Scientist: Which surface of the bacterial large ribosomal subunit protein uL23 does this antibody Fv cover? These are the sequences, numbered sequentially along each chain rather than by an antibody scheme.

Target: MKFAEDIIFAPVVSEKTYDLIETSNTYTFMVDPRANKTEIRLAVAGIFDVTVLNVNTANRKGKVKRTGNVVAKRKSSKRAYVTLAAGDSIDIFGV

Starting design: VH: EVTLKESGPALVKPTQTLTLTCTFSGFSLSKIFIQVGWIRQPPGKALEWLANIDWRGNKYYNPSLKNRLTISKDTSKNQVVLTMTNMDPVDTATYYCARIAFNTIDVWGQGTMVTVSS VL: DIQMTQSPSSLSASVGDRVTITCLASEDIDGVLAWYQQKPGKAPKLLIYAARRLFSGVPSRFSGSGSGTDYTLTISSLQPEDFATYYCQQADDYPWTFGGGTKVEIK

Computed backbone of the complex, before any changes:
Amino acid sequence: MKFAEDIIFAPVVSEKTYDLIETSNTYTFMVDPRANKTEIRLAVAGIFDVTVLNVNTANRKGKVKRTGNVVAKRKSSKRAYVTLAAGDSIDIFGV
Amino acid sequence: EVTLKESGPALVKPTQTLTLTCTFSGFSLSKIFIQVGWIRQPPGKALEWLANIDWRGNKYYNPSLKNRLTISKDTSKNQVVLTMTNMDPVDTATYYCARIAFNTIDVWGQGTMVTVSS
Amino acid sequence: DIQMTQSPSSLSASVGDRVTITCLASEDIDGVLAWYQQKPGKAPKLLIYAARRLFSGVPSRFSGSGSGTDYTLTISSLQPEDFATYYCQQADDYPWTFGGGTKVEIK
């Protein structure tokens, strides 16, 4: 069993991922590559106190910097696309 | 209201170590995805990112400063400290601390001017 | 490191003008780009995040657009309070980097 904060590494916010929030109430996270959809759903629901309708995942090869000064600990990564119930949201910029 | 305020010496001699303290209020550095970072701006020049410390205590440094930087936090005091070694006149700048929500710098401190001169 | 090339470095404009500022990234930053306004003697303020999202409290005359490596800040009708220096910044990869700035001055 993993603690919720050990599963969810970071939000992913870009033009594409922000569009997913607006069109389908779907939030994107970088997650532990070893986490399954059930662990991700429970972690997000617990951390943010929301109802999760669906989780999709995709494995991604991390970028490697070409300058030789690589500080990338994300050579391999897993993204989770987490769809929330209507009326639920995650305030990424809230305090 | 979220605020950040930089404090430290206005004048530092070359080769000395600069220590800057960011004291903030209105938010917790323990909240998931919240970070505090440092950015500097030489007079009349562009902004340069220096370092972040995140809610887990992970530290991120601008590699161009060749390990001259150390960032730390004390969440009980709402403080973040930046140390920069071997100061040089080219390091003369206004130093800002800032709140980072996710990957976005959304609140800046007022800045503190640091002059490096003999 | 991702280099951000901002143009023009300065421009002169009149109140009411449409102003466009561009920012080019040396590699794809996937829309992870912010725009800041800075007035003399003041700290920067966030205007736009995620390339095109207007930050809370920012007037709607400001807009952001672009994708990949090419990004644009537009002020649709310049106001007296908009005379400032504007910076773009990517947060797609470390180190985070800023453009060189665009100074918008009264004509």
């Amino acid at each position: 069993m993993k603690f919720a904060e050990d599963i969810i590494f970071a939000p992913v916010v870009s033009e594409k991922t922000y569009d997913l929030i607006e069109t389908s109430n779907t939030y994107t996270f970088m997650v532990d590559p070893r986490a399954n959809k059930t662990e991700i759903r429970l972690a997000v629901a617990g951390i943010f106190d929301v109802t999760v309708l669906n989780v999709n995942t995709a494995n991604r090869k991390g970028k490697v910097k070409r300058t030789g000064n690589v500080v990338a600990k994300r050579k391999s990564s897993k993204r989770a696309y987490v769809t929330l119930a209507a009326g639920d949201s995650i305030d990424i910029f809230g305090v | 209201e979220v605020t950040l305020k930089e404090s430290g010496p206005a004048l530092v001699k070359p080769t000395q170590t600069l220590t800057l303290t960011c004291t903030f209020s209105g938010f917790s550095l323990s909240k998931i995805f919240i970070q505090v970072g440092w950015i500097r701006q030489p007079p009349g020049k562009a902004l340069e990112w220096l370092a972040n410390i995140d809610w887990r205590g992970n530290k991120y440094y601008n590699p161009s400063l060749k390990n001259r930087l150390t960032i730390s936090k004390d969440t009980s005091k709402n403080q973040v400290v930046l140390t920069m070694t071997n100061m040089d006149p080219v390091d003369t700048a206004t130093y800002y601390c800032a709140r980072i929500a996710f990957n976005t710098i959304d609140v800046w401190g007022q800045g503190t001017m640091v002059t490096v001169s003999s | 490191d991702i280099q951000m090339t901002q143009s023009p470095s300065s421009l002169s404009a009149s109140v009411g003008d449409r102003v466009t500022i561009t920012c080019l990234a040396s590699e794809d930053i996937d829309g992870v780009l912010a725009w800041y306004q800075q007035k003399p003697g003041k700290a920067p303020k966030l205007l736009i995040y995620a390339a095109r999202r207007l930050f809370s409290g920012v007037p709607s005359r400001f807009s952001g657009s672009g994708s990949g490596t090419d990004y644009t800040l537009t002020i649709s009708s310049l106001q007296p309070e908009d005379f400032a220096t504007y910076y773009c910044q990517q947060a797609d990869d470390y180190p985070w980097t800023f453009g060189g700035g665009t100074k918008v001055e009264i004509k």

Colleague: It covers a largely hydrophobic patch of strands, loops and a helix, together with the C-terminal tail and a neighboring acidic helix. Every structure and binding effect here is computed, and none is measured.

Scientist: Briefly, how does light G31N change binding?

Colleague: It is predicted to erode binding severely. This CDR-L1 glycine grazes target S14 and E15, and with asparagine the complex has no reliable modelled arrangement. There may be no room for a side chain.

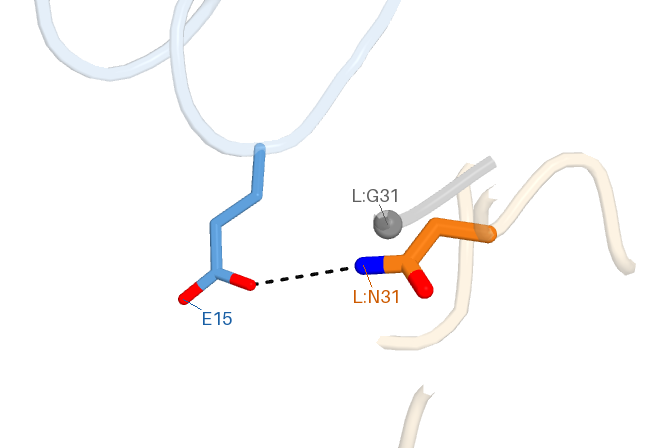
Light G31N is shown with target E15, with the old side chain gray, the new one orange and the target blue. In every panel, a dashed line is a polar contact in that particular model; the text follows the consensus of the predictions, so the two can differ.

Scientist: Should light D93E go into affinity maturation?

Colleague: No; it probably weakens predicted binding. The CDR-L3 aspartate only brushes target K65, while the longer glutamate forms a salt bridge with it. That added contact doesn't explain the apparent decline.

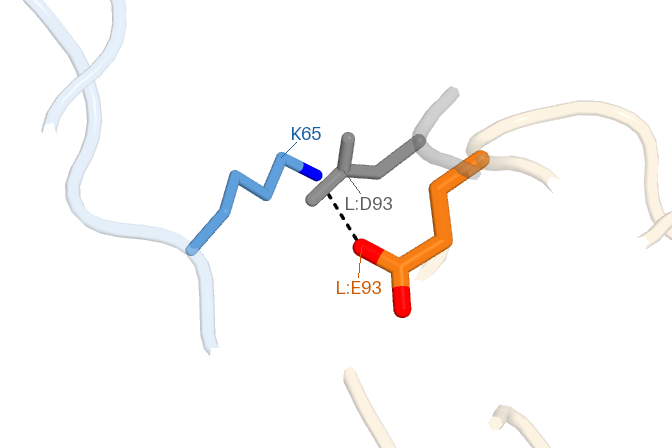
Light D93E is shown with target K65.

Scientist: If light Y49W were built, would it beat the best design so far?

Colleague: Probably not; they are predicted to be even. The framework tyrosine lies against target Y18 and F93, hydrogen-bonding to the former. Tryptophan loses that bond but also reaches target V13 and I92, perhaps an even trade.

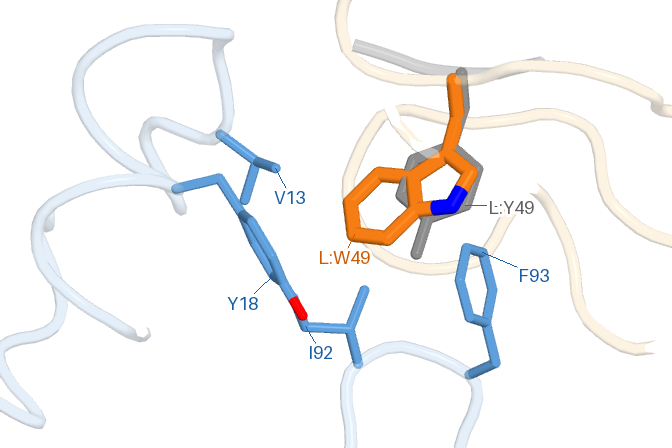
Light Y49W is shown with target V13, Y18, I92 and F93.

Scientist: What does heavy S28R do to binding?

Colleague: It leaves predicted binding about as is. Neither residue holds a contact with the target from this CDR-H1 position. Heavy W55 picks up target E5, without evident benefit.

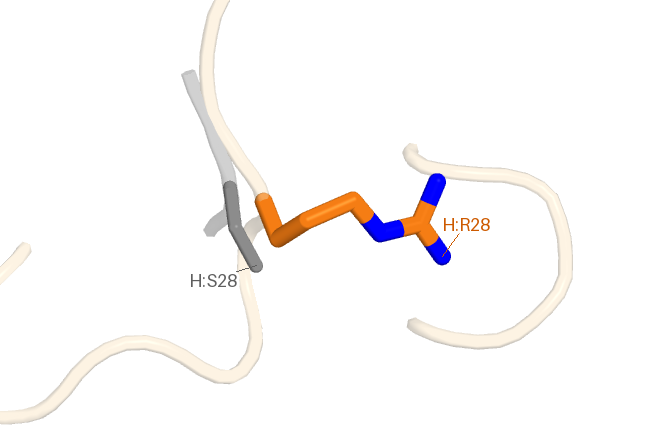
Heavy S28R is shown with no target residue near enough to draw.

Scientist: Does heavy F27V belong in the maturation round?

Colleague: It's optional; modelled binding seems unaffected. Neither side chain engages the target steadily from CDR-H1. Elsewhere, heavy W55, heavy R56 and light R53 gain packing against target E5, F9 and E22 respectively, while heavy I32 loses target F48. The starting design stays.

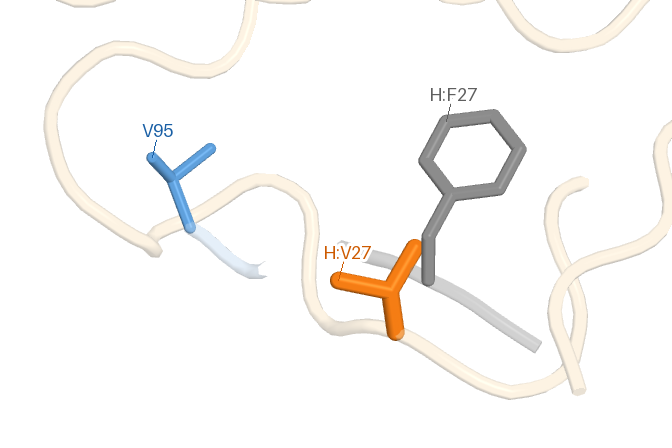
Heavy F27V is shown with target V95.

Scientist: Would a light D30M variant outdo the best design so far?

Colleague: Probably not; a tie is expected. Aspartate and methionine both just skim target S14, E15 and K16, suggesting that this CDR-L1 side chain contributes little.

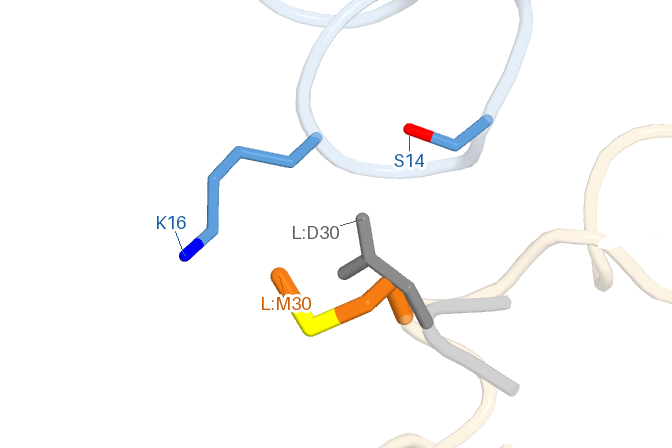
Light D30M is shown with target S14 and K16.

Scientist: How does heavy R99Y affect binding?

Colleague: It sharply erodes predicted binding. The CDR-H3 arginine makes only glancing contact with target F93, yet the tyrosine variant cannot be placed on the target with confidence. So slight a contact doesn't explain the loss; arginine may help shape the loop.

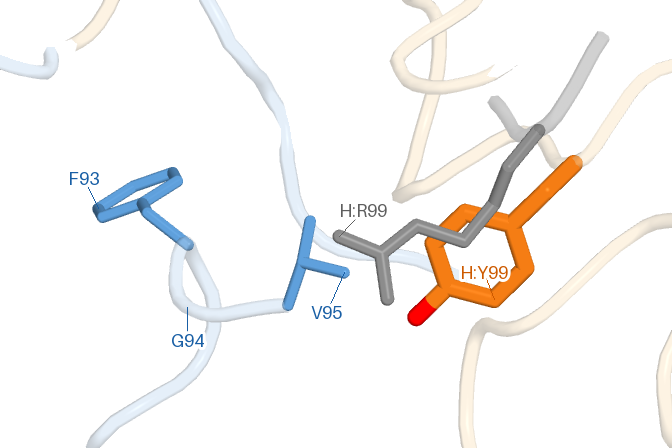
Heavy R99Y is shown with target F93, G94 and V95.

Scientist: Should heavy A101F be taken forward?

Colleague: No; it seems to undermine computed binding badly. Alanine in CDR-H3 rests against target F93, and phenylalanine leaves no trustworthy bound structure. A ring plausibly overfills a space suited to a methyl group.

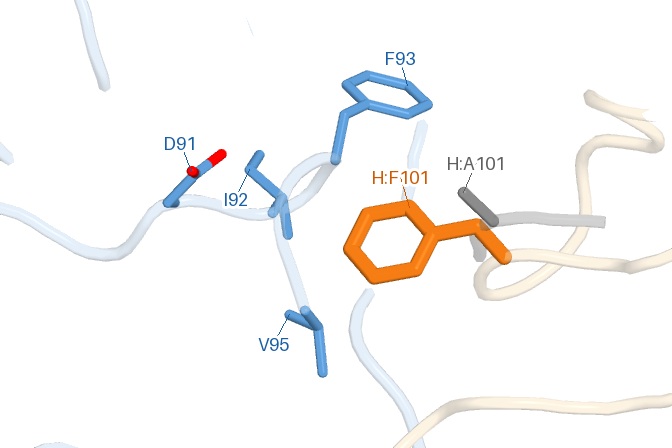
Heavy A101F is shown with target D91, I92, F93 and V95.

Scientist: Assuming light G31Q were made, would it beat the best design so far?

Colleague: Probably not; it is predicted to fall far short. Glycine's faint contact with target S14 and E15 gives way to an uncertain complex, as with asparagine. Both results suggest a need for glycine's small size or backbone freedom.

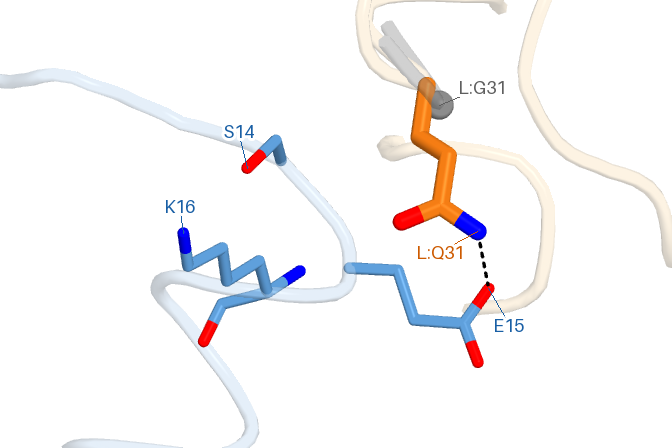
Light G31Q is shown with target S14, E15 and K16.

Scientist: How does heavy I32R alter binding?

Colleague: It weakens predicted binding. The CDR-H1 isoleucine sits against target I47 and F48. Arginine keeps the first and forms a salt bridge with target E5, but lets go of target F48, while heavy F33 loses target F29. The charge pair apparently cannot repay the lost hydrophobic packing.

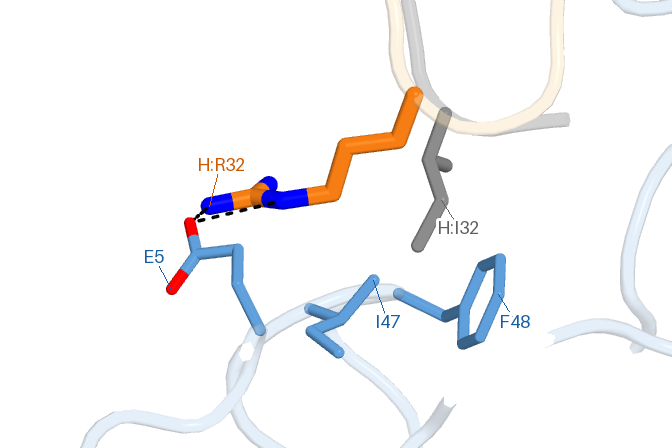
Heavy I32R is shown with target E5, I47 and F48.

Scientist: Should heavy N103Y enter the maturation round?

Colleague: Yes; it seems to boost predicted binding greatly, and it is carried forward. The CDR-H3 asparagine has no lasting target contact, whereas tyrosine covers target P11 and V13. Light V32 also gains target V13. Burying this nonpolar patch under a ring likely explains the gain.

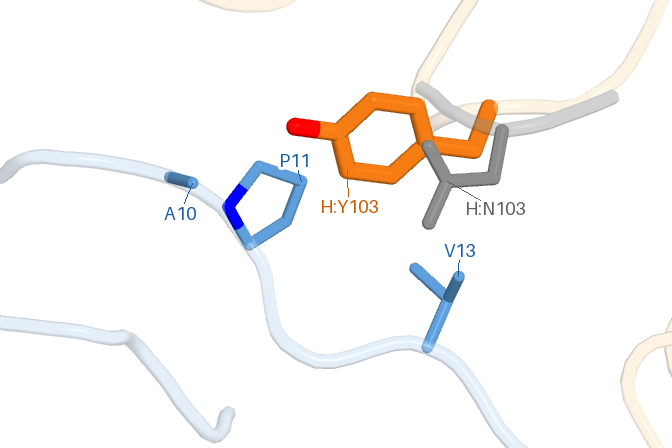
Heavy N103Y is shown with target A10, P11 and V13.

Scientist: Would adding light R53I improve on that design?

Colleague: Probably not; it is expected to bind far more weakly. The CDR-L2 arginine forms salt bridges with target D19 and E22, and both leans on target Y18 and hydrogen-bonds to its backbone. Isoleucine keeps only the packing on that tyrosine. Heavy Y103 also loses target V13, and light V32 loses target V13 and S14. Pairing with the acidic helix may steady the wider interface.

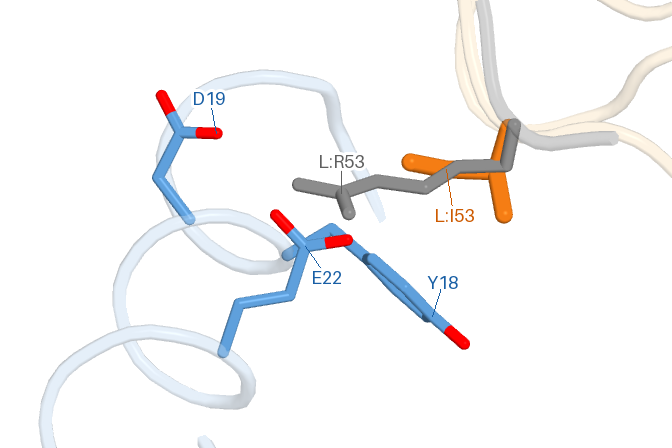
Light R53I is shown with target Y18, D19 and E22.

Scientist: What is the effect of heavy R56Y?

Colleague: It boosts predicted binding and joins heavy N103Y in the best design so far. The CDR-H2 arginine hydrogen-bonds to the backbone of target E5, I8 and F9. Tyrosine keeps the bond to target I8 and lies against the other two, while heavy W55 gains target P11. The added packing seems to outweigh the lost bonds.

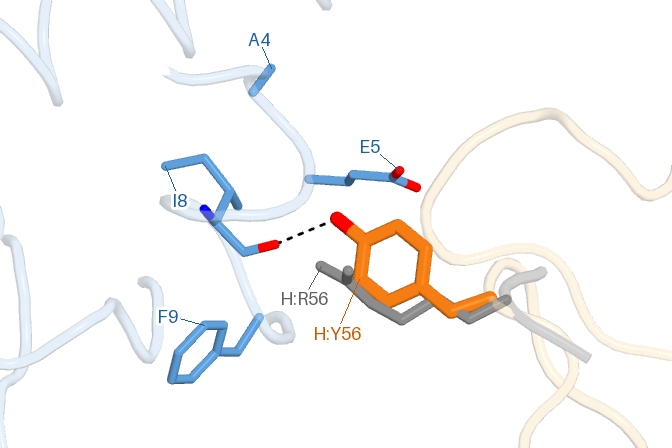
Heavy R56Y is shown with target A4, E5, I8 and F9.

Scientist: Is heavy F102V one to include in maturation?

Colleague: It's optional; predicted binding hardly moves, so phenylalanine stays. From CDR-H3, its ring contacts target P11, V13, I90 and I92, whereas valine contacts target P11, I92 and F93. Heavy F33 gains target F93, while heavy R99, A101 and T104 lose their hold on it. These shifts don't clearly explain the tie.

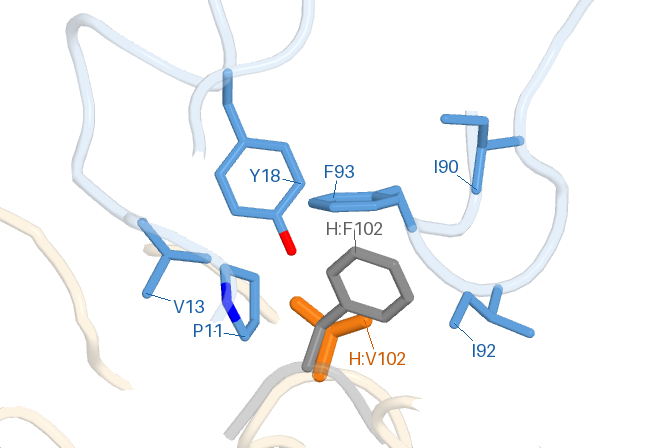
Heavy F102V is shown with target P11, V13, Y18, I90, I92 and F93.

Scientist: If heavy F102W were built, would it beat the best design so far?

Colleague: Most likely, yes; predicted binding improves, and the replacement is kept. Tryptophan retains phenylalanine's partners and extends to target Y27, F29 and F48. Heavy K31 also gains target V95, and heavy R99 bonds to the backbone of target G94. Since valine ties with phenylalanine, the benefit may come from reaching those aromatic residues more than from size alone.

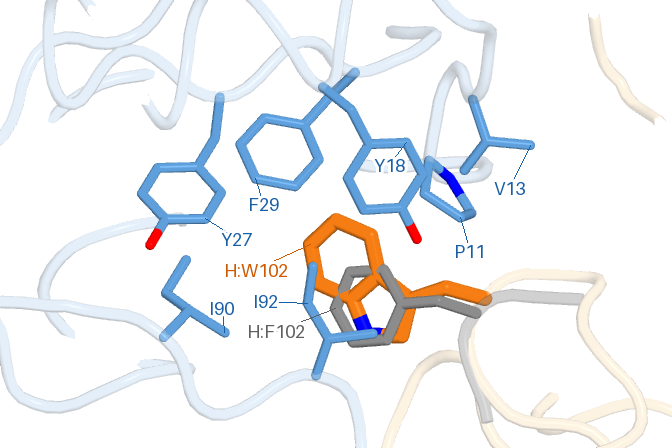
Heavy F102W is shown with target P11, V13, Y18, Y27, F29, I90 and I92.

Scientist: How does light D30E change binding?

Colleague: Computed binding stays about the same. Aspartate here now shares a backbone-to-backbone hydrogen bond with target E15, while glutamate merely brushes target S14 and E15. As with methionine, the side chain seems to matter little.

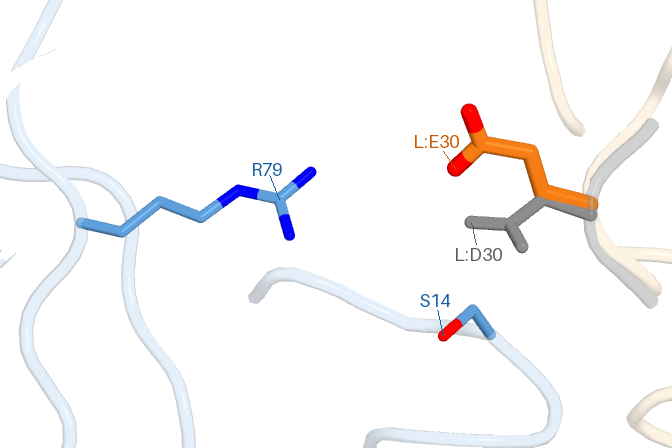
Light D30E is shown with target S14 and R79.

Scientist: Should heavy Y103W go into the round?

Colleague: It's optional; binding seems unaffected in the prediction, and tyrosine remains. Both rings cover target P11 and V13. Tryptophan adds target A10 and a hydrogen bond to the backbone of target P11, but heavy K31 loses its bond to target G94. Either ring may be enough for this patch.

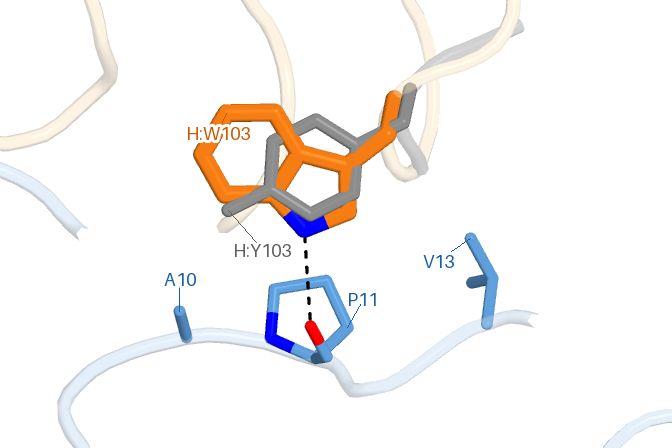
Heavy Y103W is shown with target A10, P11 and V13.

Scientist: Would a heavy R99T variant surpass the best design so far?

Colleague: Probably not; it is predicted to fall short. Arginine now hydrogen-bonds to the backbone of target F93 and G94, while threonine makes no stable contact. Heavy A101 gains target I92, but heavy K31 releases target G94 and V95, and light R53 loses its bond to target Y18. Given that tyrosine also fares poorly, arginine's flexible reach and hydrogen-bond donors may help secure the target's tail.

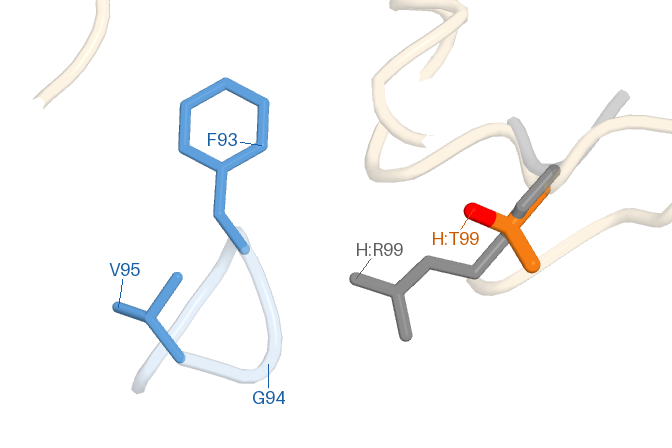
Heavy R99T is shown with target F93, G94 and V95.

Scientist: Which variant ranks highest overall?

Colleague: The one combining heavy N103Y, R56Y and F102W, with the light chain unchanged. It is predicted to bind far better than the start, and its interface is modelled with confidence.

Final design: VH: EVTLKESGPALVKPTQTLTLTCTFSGFSLSKIFIQVGWIRQPPGKALEWLANIDWYGNKYYNPSLKNRLTISKDTSKNQVVLTMTNMDPVDTATYYCARIAWYTIDVWGQGTMVTVSS VL: DIQMTQSPSSLSASVGDRVTITCLASEDIDGVLAWYQQKPGKAPKLLIYAARRLFSGVPSRFSGSGSGTDYTLTISSLQPEDFATYYCQQADDYPWTFGGGTKVEIK

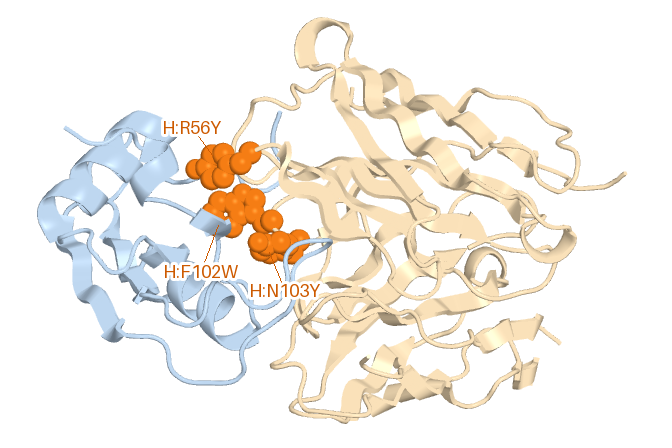
The whole final complex shows the target in pale blue, the binder in pale orange and the side chains that differ from the start as orange spheres.

Scientist: So what does this target want from a binder?

Colleague: The predictions favor aromatic side chains over its hydrophobic face: tryptophan at heavy 102 reaching target Y27, F29 and F48, tyrosine or tryptophan at heavy 103 over target P11 and V13, and tyrosine at heavy 56 beside target F9. Hydrophobic heavy I32 and F33 complete that cover. Arginine is favored at light 53, facing acidic target D19 and E22, and at heavy 99, facing the backbone of the tail.

They argue against enlarging light G31, putting a ring at heavy A101, replacing either of those arginines, or trading hydrophobic packing for a salt bridge at heavy 32. Heavy 27 and 28 and light 30 and 49 tolerate the replacements tried, with no predicted gain.